The binder covered a stretch of β-strands rich in leucine and tyrosine, along with neighboring loops that mixed hydrophobic and charged side chains. This surface belonged to a DUF4468 domain-containing protein from Ignavibacteria, and the binder was a 77-residue miniprotein with three helices.

Target sequence: MKTFFSLFFFATLAFAQSENWIPVYSDEDKSAYINVTGLNAYQEGDIFVWIQEEYSNALQMEEIDEKIYKVKSYYMISKELKRYSLLDVIYYDEDSNVVKSYSYEHKYDKPEFKYSSPILKNTDMEKILAKCLEVIGNTKP

Starting binder: SSKTYKNLYLQIAYLTVMGAITLMEKHGVKDEELLEEIKRLYEALIEDKESDEDNIEELKKIIKELKKIIKKLKEKQ

Modelled complex:
């Protein structure tokens, strides 16, 4: 057993990497978290936040050959309008390898497509916005 | 669960709309009929998002139509 032990050791170190995620909601199918790093520096304007959803059971979609265990999504949220846009999404397998991503450059200015998605009551996005505002409020002087 | 799958298909459909619009702008396409078709598909997507129904097959259909539009946009070059 020569160099193979070194490879296993590096994989273990990657798993222990610190993350700045806090829980937002969970049910029997999934757990969802937001990354607070960008929120801690928030001052004004739109809220930009990564959400991570981890699934209890693998998901299988026609568009993606691999089984999906985790999704990270990047959102732009207007707290004033109570609306949002999805900017990026990354799909992961059980070992946290990227299996597919949809990435959209954020230079689009057409108003009819910016913030076209409402944040409705009793939805995941309402919970996400509420948690973002809680974090932002706790970090302001 | 069907709500989780619906949300994933909504994500793909939304980003495919944005991809089609970006491609139009990047290539300087001025086809107003095509833009209106994209807007109609986007409105259908939003209607499906706001529904409590399991609309996954309708979302897949929207994605398929948007992929046809993207193919047309690439061929106009």
């Amino acid at each position: 057993m020569k160099t193979f032990f070194s490879l296993f050791f590096f994989a273990t170190l990657a798993f222990a990497q610190s993350e700045n995620w806090i829980p937002v909601y969970s049910d029997e199918d999934k757990s969802a978290y937001i990354n607070v790093t960008g929120l801690n520096a928030y001052q004004e304007g739109d809220i930009f936040v990564w959400i991570q959803e981890e699934y209890s059971n693998a998901l299988q979609m026609e568009e993606i050959d691999e089984k999906i265990y985790k999704v990270k999504s990047y959102y732009m949220i207007s707290k004033e309008l109570k609306r949002y846009s999805l900017l990026d999404v990354i799909y992961y397998d059980e070992d946290s390898n990227v299996v597919k991503s949809y990435s959209y450059e954020h230079k689009y200015d057409k108003p009819e497509f910016k913030y076209s998605s409402p944040i409705l009551k009793n939805t995941d996005m309402e919970k996400i916005l509420a948690k973002c505002l809680e974090v932002i409020g706790n970090t302001k002087p | 669960s069907s709500k989780t799958y619906k949300n994933l298909y909504l994500q793909i459909a939304y980003l495919t709309v944005m991809g089609a619009i970006t491609l139009m702008e990047k290539h300087g396409v001025k086809d107003e009929e095509l833009l209106e078709e994209i807007k109609r598909l986007y409105e259908a997507l939003i209607e499906d998002k706001e529904s409590d129904e399991d609309n996954i097959e309708e979302l897949k259909k929207i994605i398929k139509e948007l992929k046809k539009i993207i193919k047309k946009l690439k061929e106009k070059q």

Nothing was measured in the lab; every structure and outcome here came from a computational prediction. Each design was made from, and compared with, the best binder so far, called the template. All substitutions were in the binder.

## Design 1: Y14M+Y42S+I63A

Y14M+Y42S+I63A was tried, and predicted binding dropped sharply. In the template, Tyr14 on helix 1 hydrogen-bonded to the target's Ser85 and rested against its Leu86. Binder Tyr42 on helix 2 met target Phe113 and Ser116, while binder Ile63 on helix 3 only grazed target Glu63.

The variant could not be placed reliably on the target. Losing two aromatic rings was a plausible cause, though the three effects could not be separated. The starting binder remained the template.

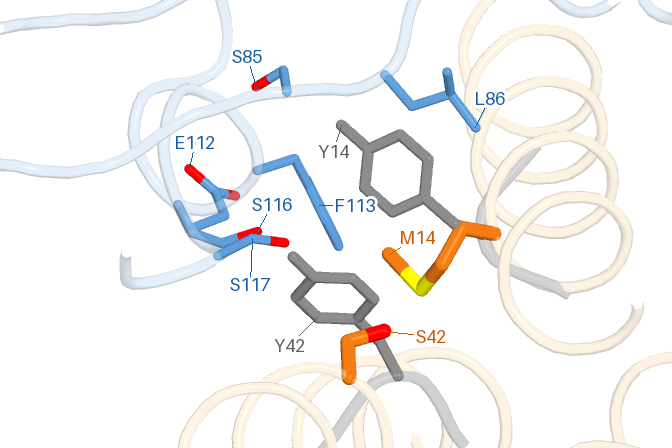
Y14M and Y42S laid onto the template's pose, with old side chains in gray, new ones in orange, and target residues including Ser85, Leu86, Phe113 and Ser116 in blue. Here and below, any dashes link polar atoms that lie close in one sampled model; only those that persist from model to model count as bonds in the text.

## Design 2: N7Q

For N7Q, the predicted change in binding was an increase. Asn7 on the binder's helix 1 had no consistent partner, whereas Gln7 hydrogen-bonded to the target's Lys30 and Glu53. Glutamine carries the same amide one carbon farther out, which probably brought these charged groups within reach. Although binder Ile21 and Glu25 lost their packing against target Tyr108, this design became the template.

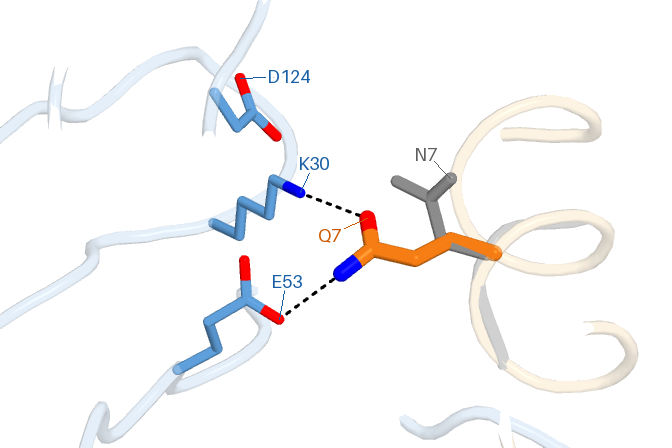
N7Q with target Lys30, Glu53 and Asp124.

## Design 3: L8E+L15F

The complex bearing L8E+L15F was predicted to be far looser than the template's. Both helix 1 leucines had occupied largely hydrophobic sites: Leu8 against target Leu59 and Met61, and Leu15 among target residues including Leu86, Leu87, Val89, Tyr102 and Tyr104.

No dependable binding geometry emerged. Glutamate may have put a charge where it was poorly solvated, or the rigid phenylalanine ring may have crowded its site. Neither substitution was kept.

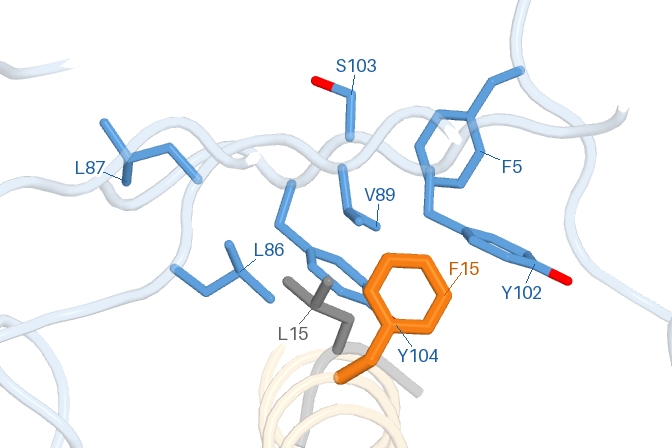
L15F with target residues including Leu86, Leu87, Val89, Tyr102 and Tyr104.

## Design 4: T4D+Y5I+Y14Q

Once T4D+Y5I+Y14Q was introduced, the binder was predicted to bind more tightly. Near the start of helix 1, Asp4 preserved threonine's packing against target Tyr55, touched target Leu59 and formed a salt bridge with target Lys30, despite the nearby negative charge of target Asp29. Binder Ile5 still met target Leu59 but gave up tyrosine's contacts with target Gln60 and Met61. Farther along, binder Gln14 exchanged packing against target Leu86 for hydrogen bonds to target Tyr84 and Ser117.

Other contacts shifted too. Binder Leu8 gained target Tyr91, and binder Leu35 reached target Phe113. Binder Gln7 lost its hydrogen bond to target Lys30, and binder Lys49 lost the partners that Gln14 now held. The new polar pairings may have driven the gain, but no substitution was tested alone. All three entered the template.

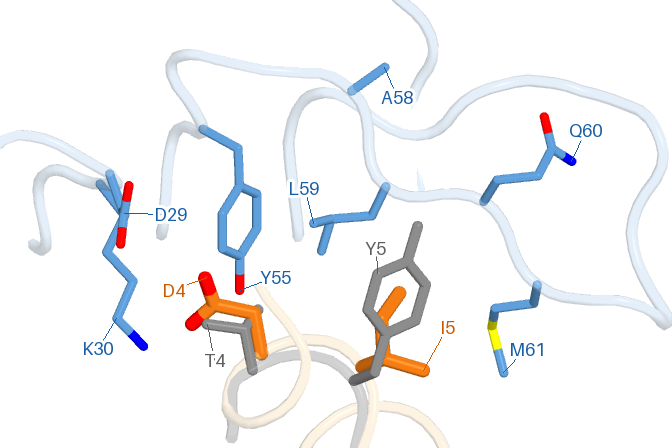
T4D and Y5I with target residues including Asp29, Lys30, Tyr55, Leu59 and Met61.

## Design 5: E25Q

With E25Q, modelled binding held steady. Glu25, late in the binder's helix 1, had a salt bridge to target Lys110 and, in this template, lay against target Tyr108. Neutral Gln25 simply packed against the lysine. The charge pairing apparently added little, as often happens when water competes for both partners. The template kept Glu25.

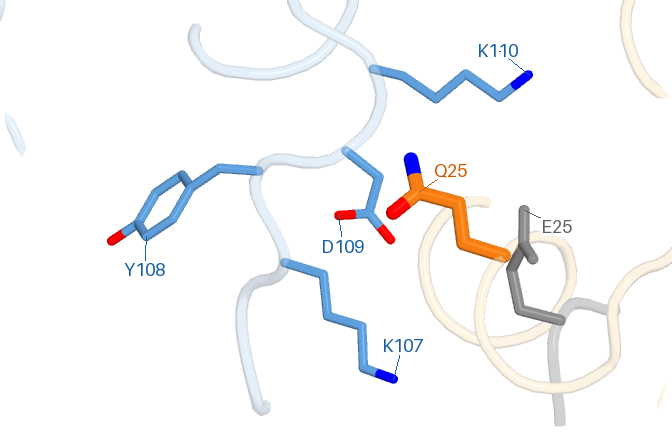
E25Q with target Lys107, Tyr108, Asp109 and Lys110.

## Design 6: L15I+G19Q

The computed effect of L15I+G19Q was an increase in binding. On helix 1, Ile15 retained leucine's packing against target Leu86, Leu87, Tyr102 and Tyr104. It picked up target Ser103, while losing target Val89 and a hydrogen bond from its own backbone to target Tyr104.

One turn along, binder Gly19 had only brushed target Tyr104, but Gln19 reached across to hydrogen-bond with the backbone of target Ser103. An amide suits exposed backbone because it can both donate and accept hydrogen bonds. That bond, the reshaped packing or the replacement of helix-weakening glycine could each have helped. Both substitutions were carried forward.

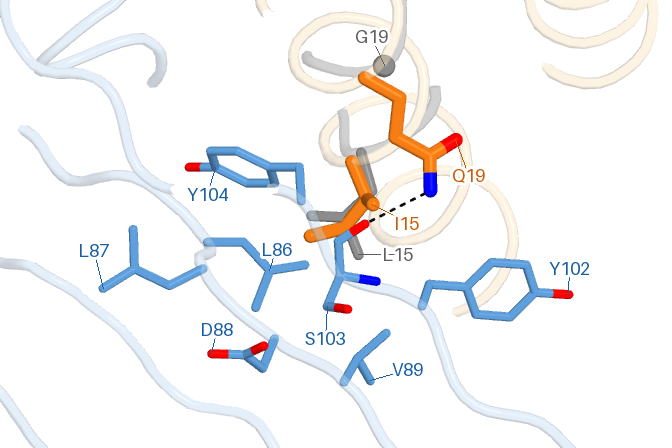
L15I and G19Q with target residues including Leu86, Leu87, Tyr102, Ser103 and Tyr104.

## Design 7: I12V

The complex with I12V was expected to be about as tight as the template's. Ile12 on the binder's helix 1 touched target Met61, Tyr91 and Tyr102. Valine, one carbon smaller, lost the methionine but kept the tyrosines, suggesting that a branched hydrophobic group against those rings was enough. Ile12 stayed in the template.

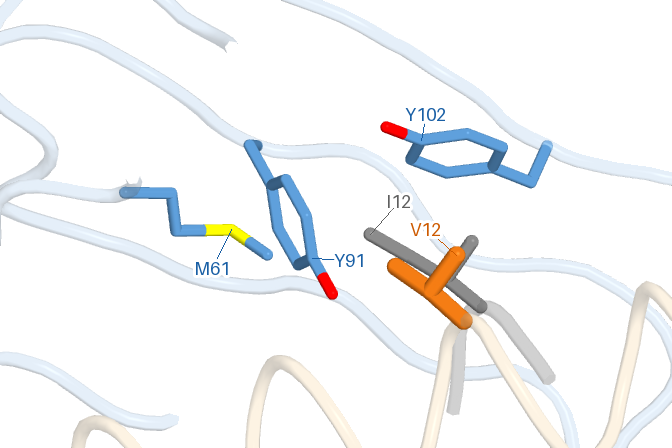
I12V with target Met61, Tyr91 and Tyr102.

## Design 8: Q77N

With Q77N in place, the binder was predicted to bind as before. Neither glutamine nor asparagine made a lasting target contact from the binder's C-terminal tip, so shortening this side chain had no evident way to matter. The template was unchanged.

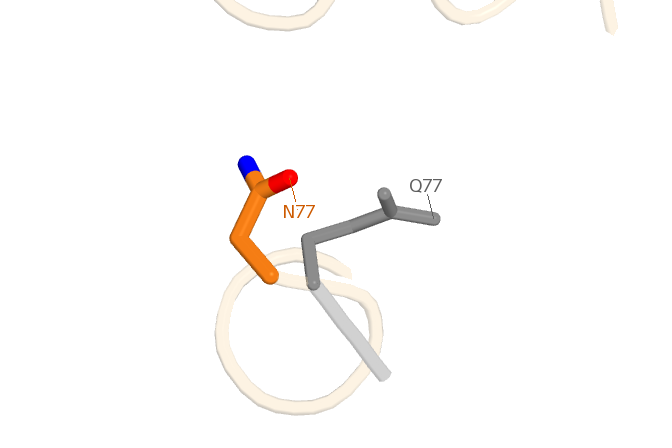
Q77N, with no target residue close enough to be drawn.

## Design 9: Y42F

Y42F was tried alone, and computed binding fell steeply. Tyr42 on the binder's helix 2 lay against target Phe113 and Ser116 and hydrogen-bonded to the serine's backbone. Phenylalanine keeps the ring and lacks only the hydroxyl, yet the variant had no convincing placement on the target. The missing hydrogen bond was a tempting explanation, but with no reliable new contacts to inspect, the cause remained uncertain. The template kept Tyr42.

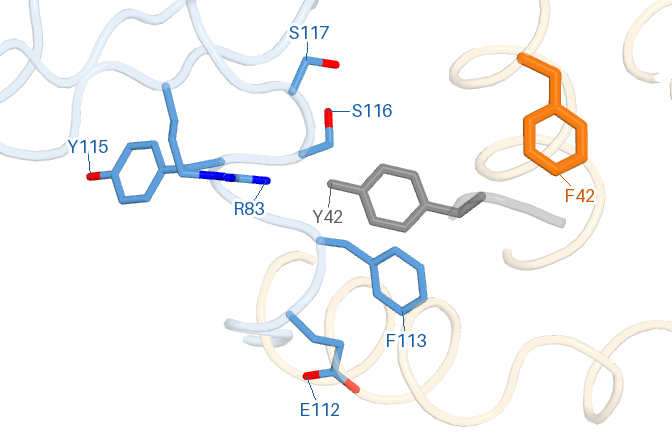
Y42F laid onto the template's pose, with target residues including Phe113, Tyr115 and Ser116.

## Design 10: I5S+Y9L+K60D

For I5S+Y9L+K60D, the prediction was a large decrease in binding. On helix 1, Ile5 had only skimmed the target, but Tyr9 packed against target Met61 and Glu63, hydrogen-bonding to that glutamate and to the backbone of target Glu62. From helix 3, binder Lys60 formed a salt bridge with the same Glu62.

The variant's position could not be pinned down. Leucine lacks tyrosine's hydroxyl, and aspartate would face an acidic loop with a like charge, so together they may have loosened the hold on that loop. The design was set aside.

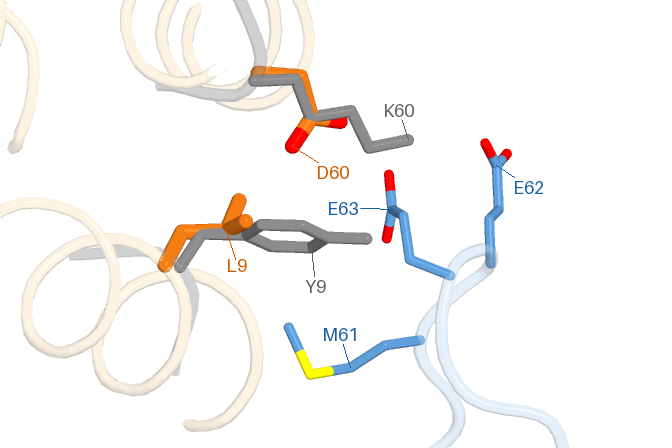
Y9L and K60D laid onto the template's pose, with target Met61, Glu62 and Glu63.

## Design 11: I15G+V17R+E25I

The complex carrying I15G+V17R+E25I was modelled as much looser, with no trustworthy geometry. Along the template's helix 1, Ile15 filled the target's leucine and tyrosine patch, Val17 touched target Phe113, and Glu25 lay against target Lys110. Glycine would leave that patch uncovered and could weaken the helix, while arginine would bring bulk and charge to a small hydrophobic position. The part played by Ile25 was unclear, and none of the three was kept.

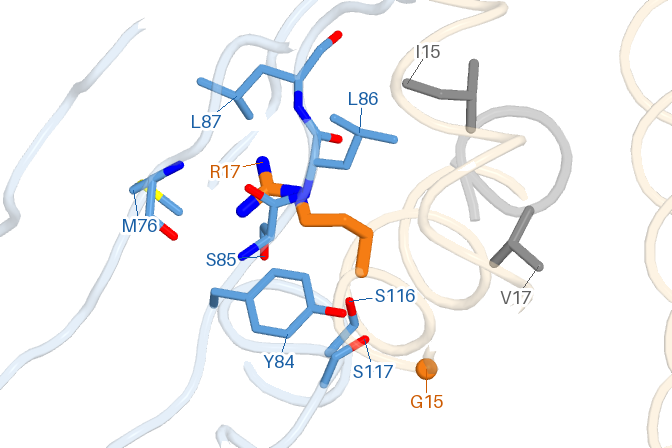
I15G and V17R laid onto the template's pose, with target residues including Tyr84, Leu86, Leu87 and Ser116.

## Design 12: K76E

After K76E, the binder was expected to bind much as it had. Position 76, at the end of helix 3, had no persistent target contact as either lysine or glutamate, which probably explains why even a charge reversal was tolerated. The template retained Lys76.

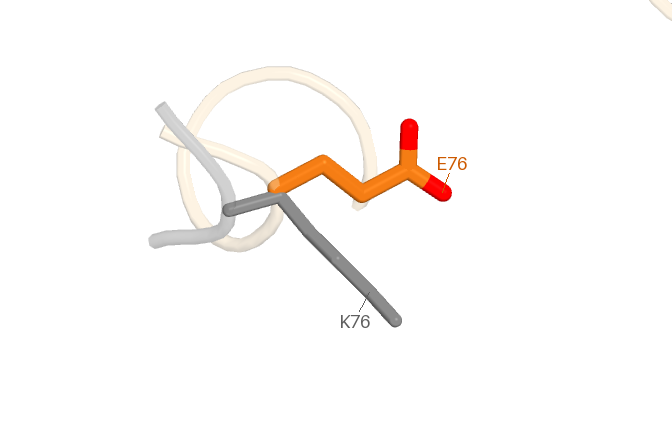
K76E, with no target residue near enough to appear.

## Design 13: D4M+I15D+Q19I

When D4M+I15D+Q19I was tried, predicted binding plunged, and no reliable arrangement was found. Each substitution removed a chemical match on helix 1. Methionine could not reproduce Asp4's salt bridge with target Lys30, and isoleucine's side chain could not replace Gln19's hydrogen bond to the backbone of target Ser103. Aspartate at binder position 15 would press a charge against target Leu86 and Leu87. Any of these could have contributed, and the template stood.

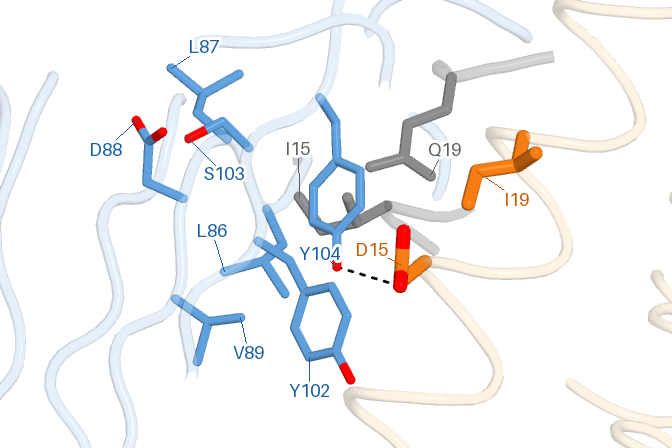
I15D and Q19I with target residues including Leu86, Leu87, Asp88, Ser103 and Tyr104.

## Design 14: K60S

K60S produced essentially no change in computed binding. Lys60 on the binder's helix 3 had formed a salt bridge with target Glu62, which the short serine scarcely reached. The bridge therefore looked dispensable, and its loss alone was unlikely to explain design 10, although an aspartate here might still be repelled. The template kept Lys60.

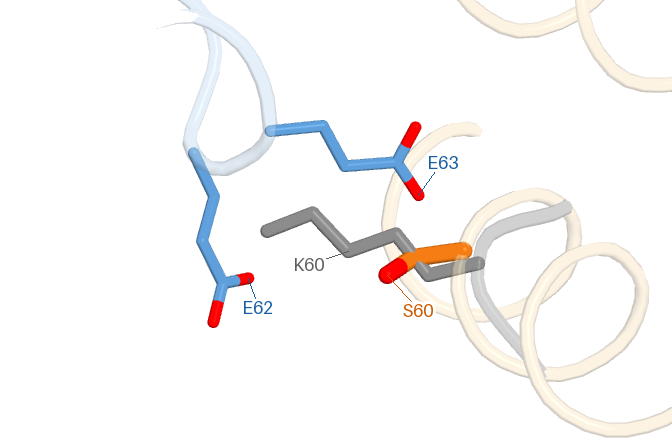
K60S with target Glu62 and Glu63.

## Design 15: L35K+I38V+Y42F

The complex with L35K+I38V+Y42F was predicted to be about as tight as the template's. All three helix 2 positions had touched target Phe113. Binder Lys35 and Val38 no longer did, nor did Val17 on helix 1, while binder Gln19 gained packing against target Tyr104. Binder Phe42 stayed against target Phe113 and Ser116 without tyrosine's hydrogen bond.

That bond was thus apparently not essential, and the contacts did not explain why Y42F fared so differently alone. The substitutions were not carried forward.

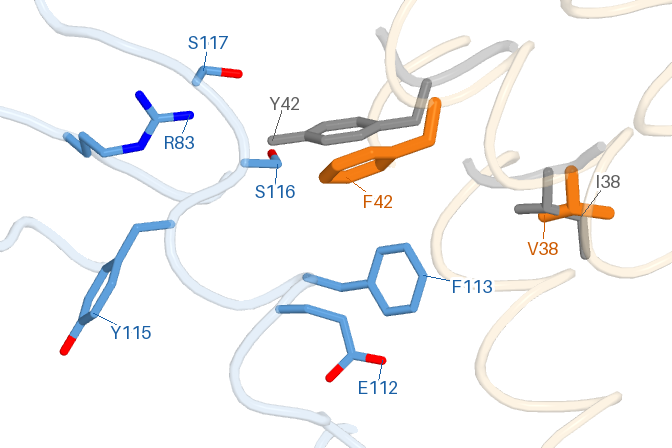
Y42F and I38V with target residues including Glu112, Phe113 and Ser116.

## Design 16: T22R+Y42M

Once it carried T22R+Y42M, the binder was predicted to bind far more loosely and could not be confidently positioned. Thr22 on helix 1 had rested against target Glu105. Arginine might have complemented that charge, but it also needs much more room. Methionine, meanwhile, replaced the binder's ring beside target Phe113 and Ser116 with a flexible chain. Either could have been responsible, and both were dropped.

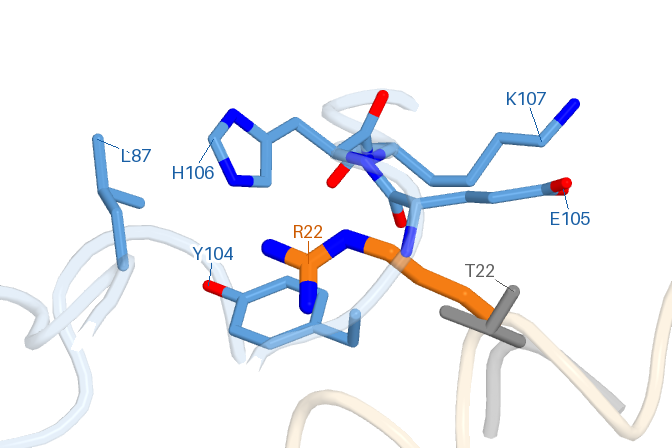
T22R laid onto the template's pose, with target residues including Tyr104, Glu105 and His106.

## Design 17: I21R+Y42F

I21R+Y42F left modelled binding about level. Ile21 on helix 1 had packed against target Lys110 and Phe113; arginine kept the phenylalanine contact and formed a salt bridge with target Glu112. Binder Phe42 again preserved the ring packing without the hydrogen bond. Elsewhere, binder Ile15 gained target Asp88, and binder Val17 lost target Phe113. The salt bridge may have offset a cost of Y42F, although design 15 had needed no such bridge. The template was retained.

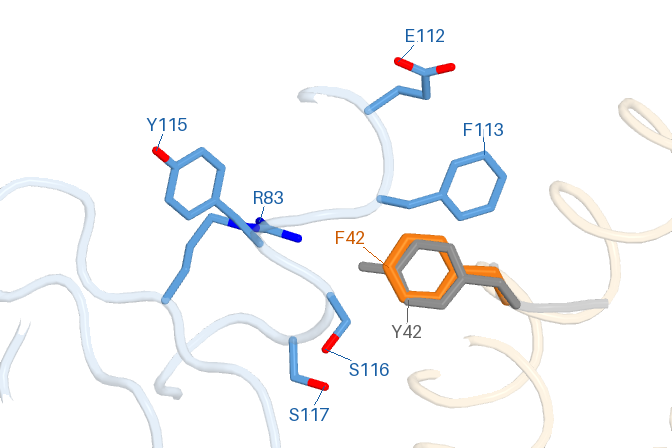
Y42F with target residues including Arg83, Glu112, Phe113 and Ser116.

## What the target wanted

The best binder was design 6, carrying T4D+Y5I+N7Q+Y14Q+L15I+G19Q. It was predicted to bind far better than the starting binder, with a confidently modelled interface.

Final binder: SSKDIKQLYLQIAQITVMQAITLMEKHGVKDEELLEEIKRLYEALIEDKESDEDNIEELKKIIKELKKIIKKLKEKQ

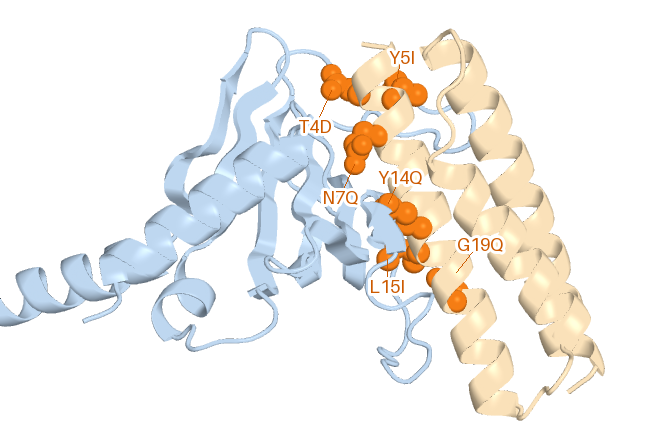
The whole final complex, with the target in pale blue, the binder in pale orange and side chains that differ from the start as orange spheres.

The predictions favored a hydrophobic stripe along the binder's helix 1. Leu8, Ile12, Ile15 and Met18 covered the target's Leu59, Met61, Leu86, Leu87, Tyr91, Tyr102 and Tyr104, with valine serving about equally at position 12. A second cluster surrounded target Phe113, where tyrosine at binder position 42 was the safest choice and phenylalanine was tolerated only alongside other substitutions.

Around this core, the favored binder offered polar groups matched to their partners: Asp4 for target Lys30, Tyr9 for the acidic loop, Gln11 for target Ser73, Tyr75 and Tyr91, Gln14 for target Tyr84 and Ser117, and Gln19 for the backbone of target Ser103. None of these was tested in isolation. Binder Gln7 helped on its own when introduced, though it had no steady contact in the final complex.

Binder positions 25, 60, 76 and 77 tolerated the single substitutions tried. The predictions argued against combinations that put an acid at binder position 8 or 15, placed glycine or phenylalanine at 15, or removed the ring at 9 or 42. They favored keeping medium-sized aliphatic side chains on the target's strands, with hydrogen-bonding groups long enough to reach the polar rim.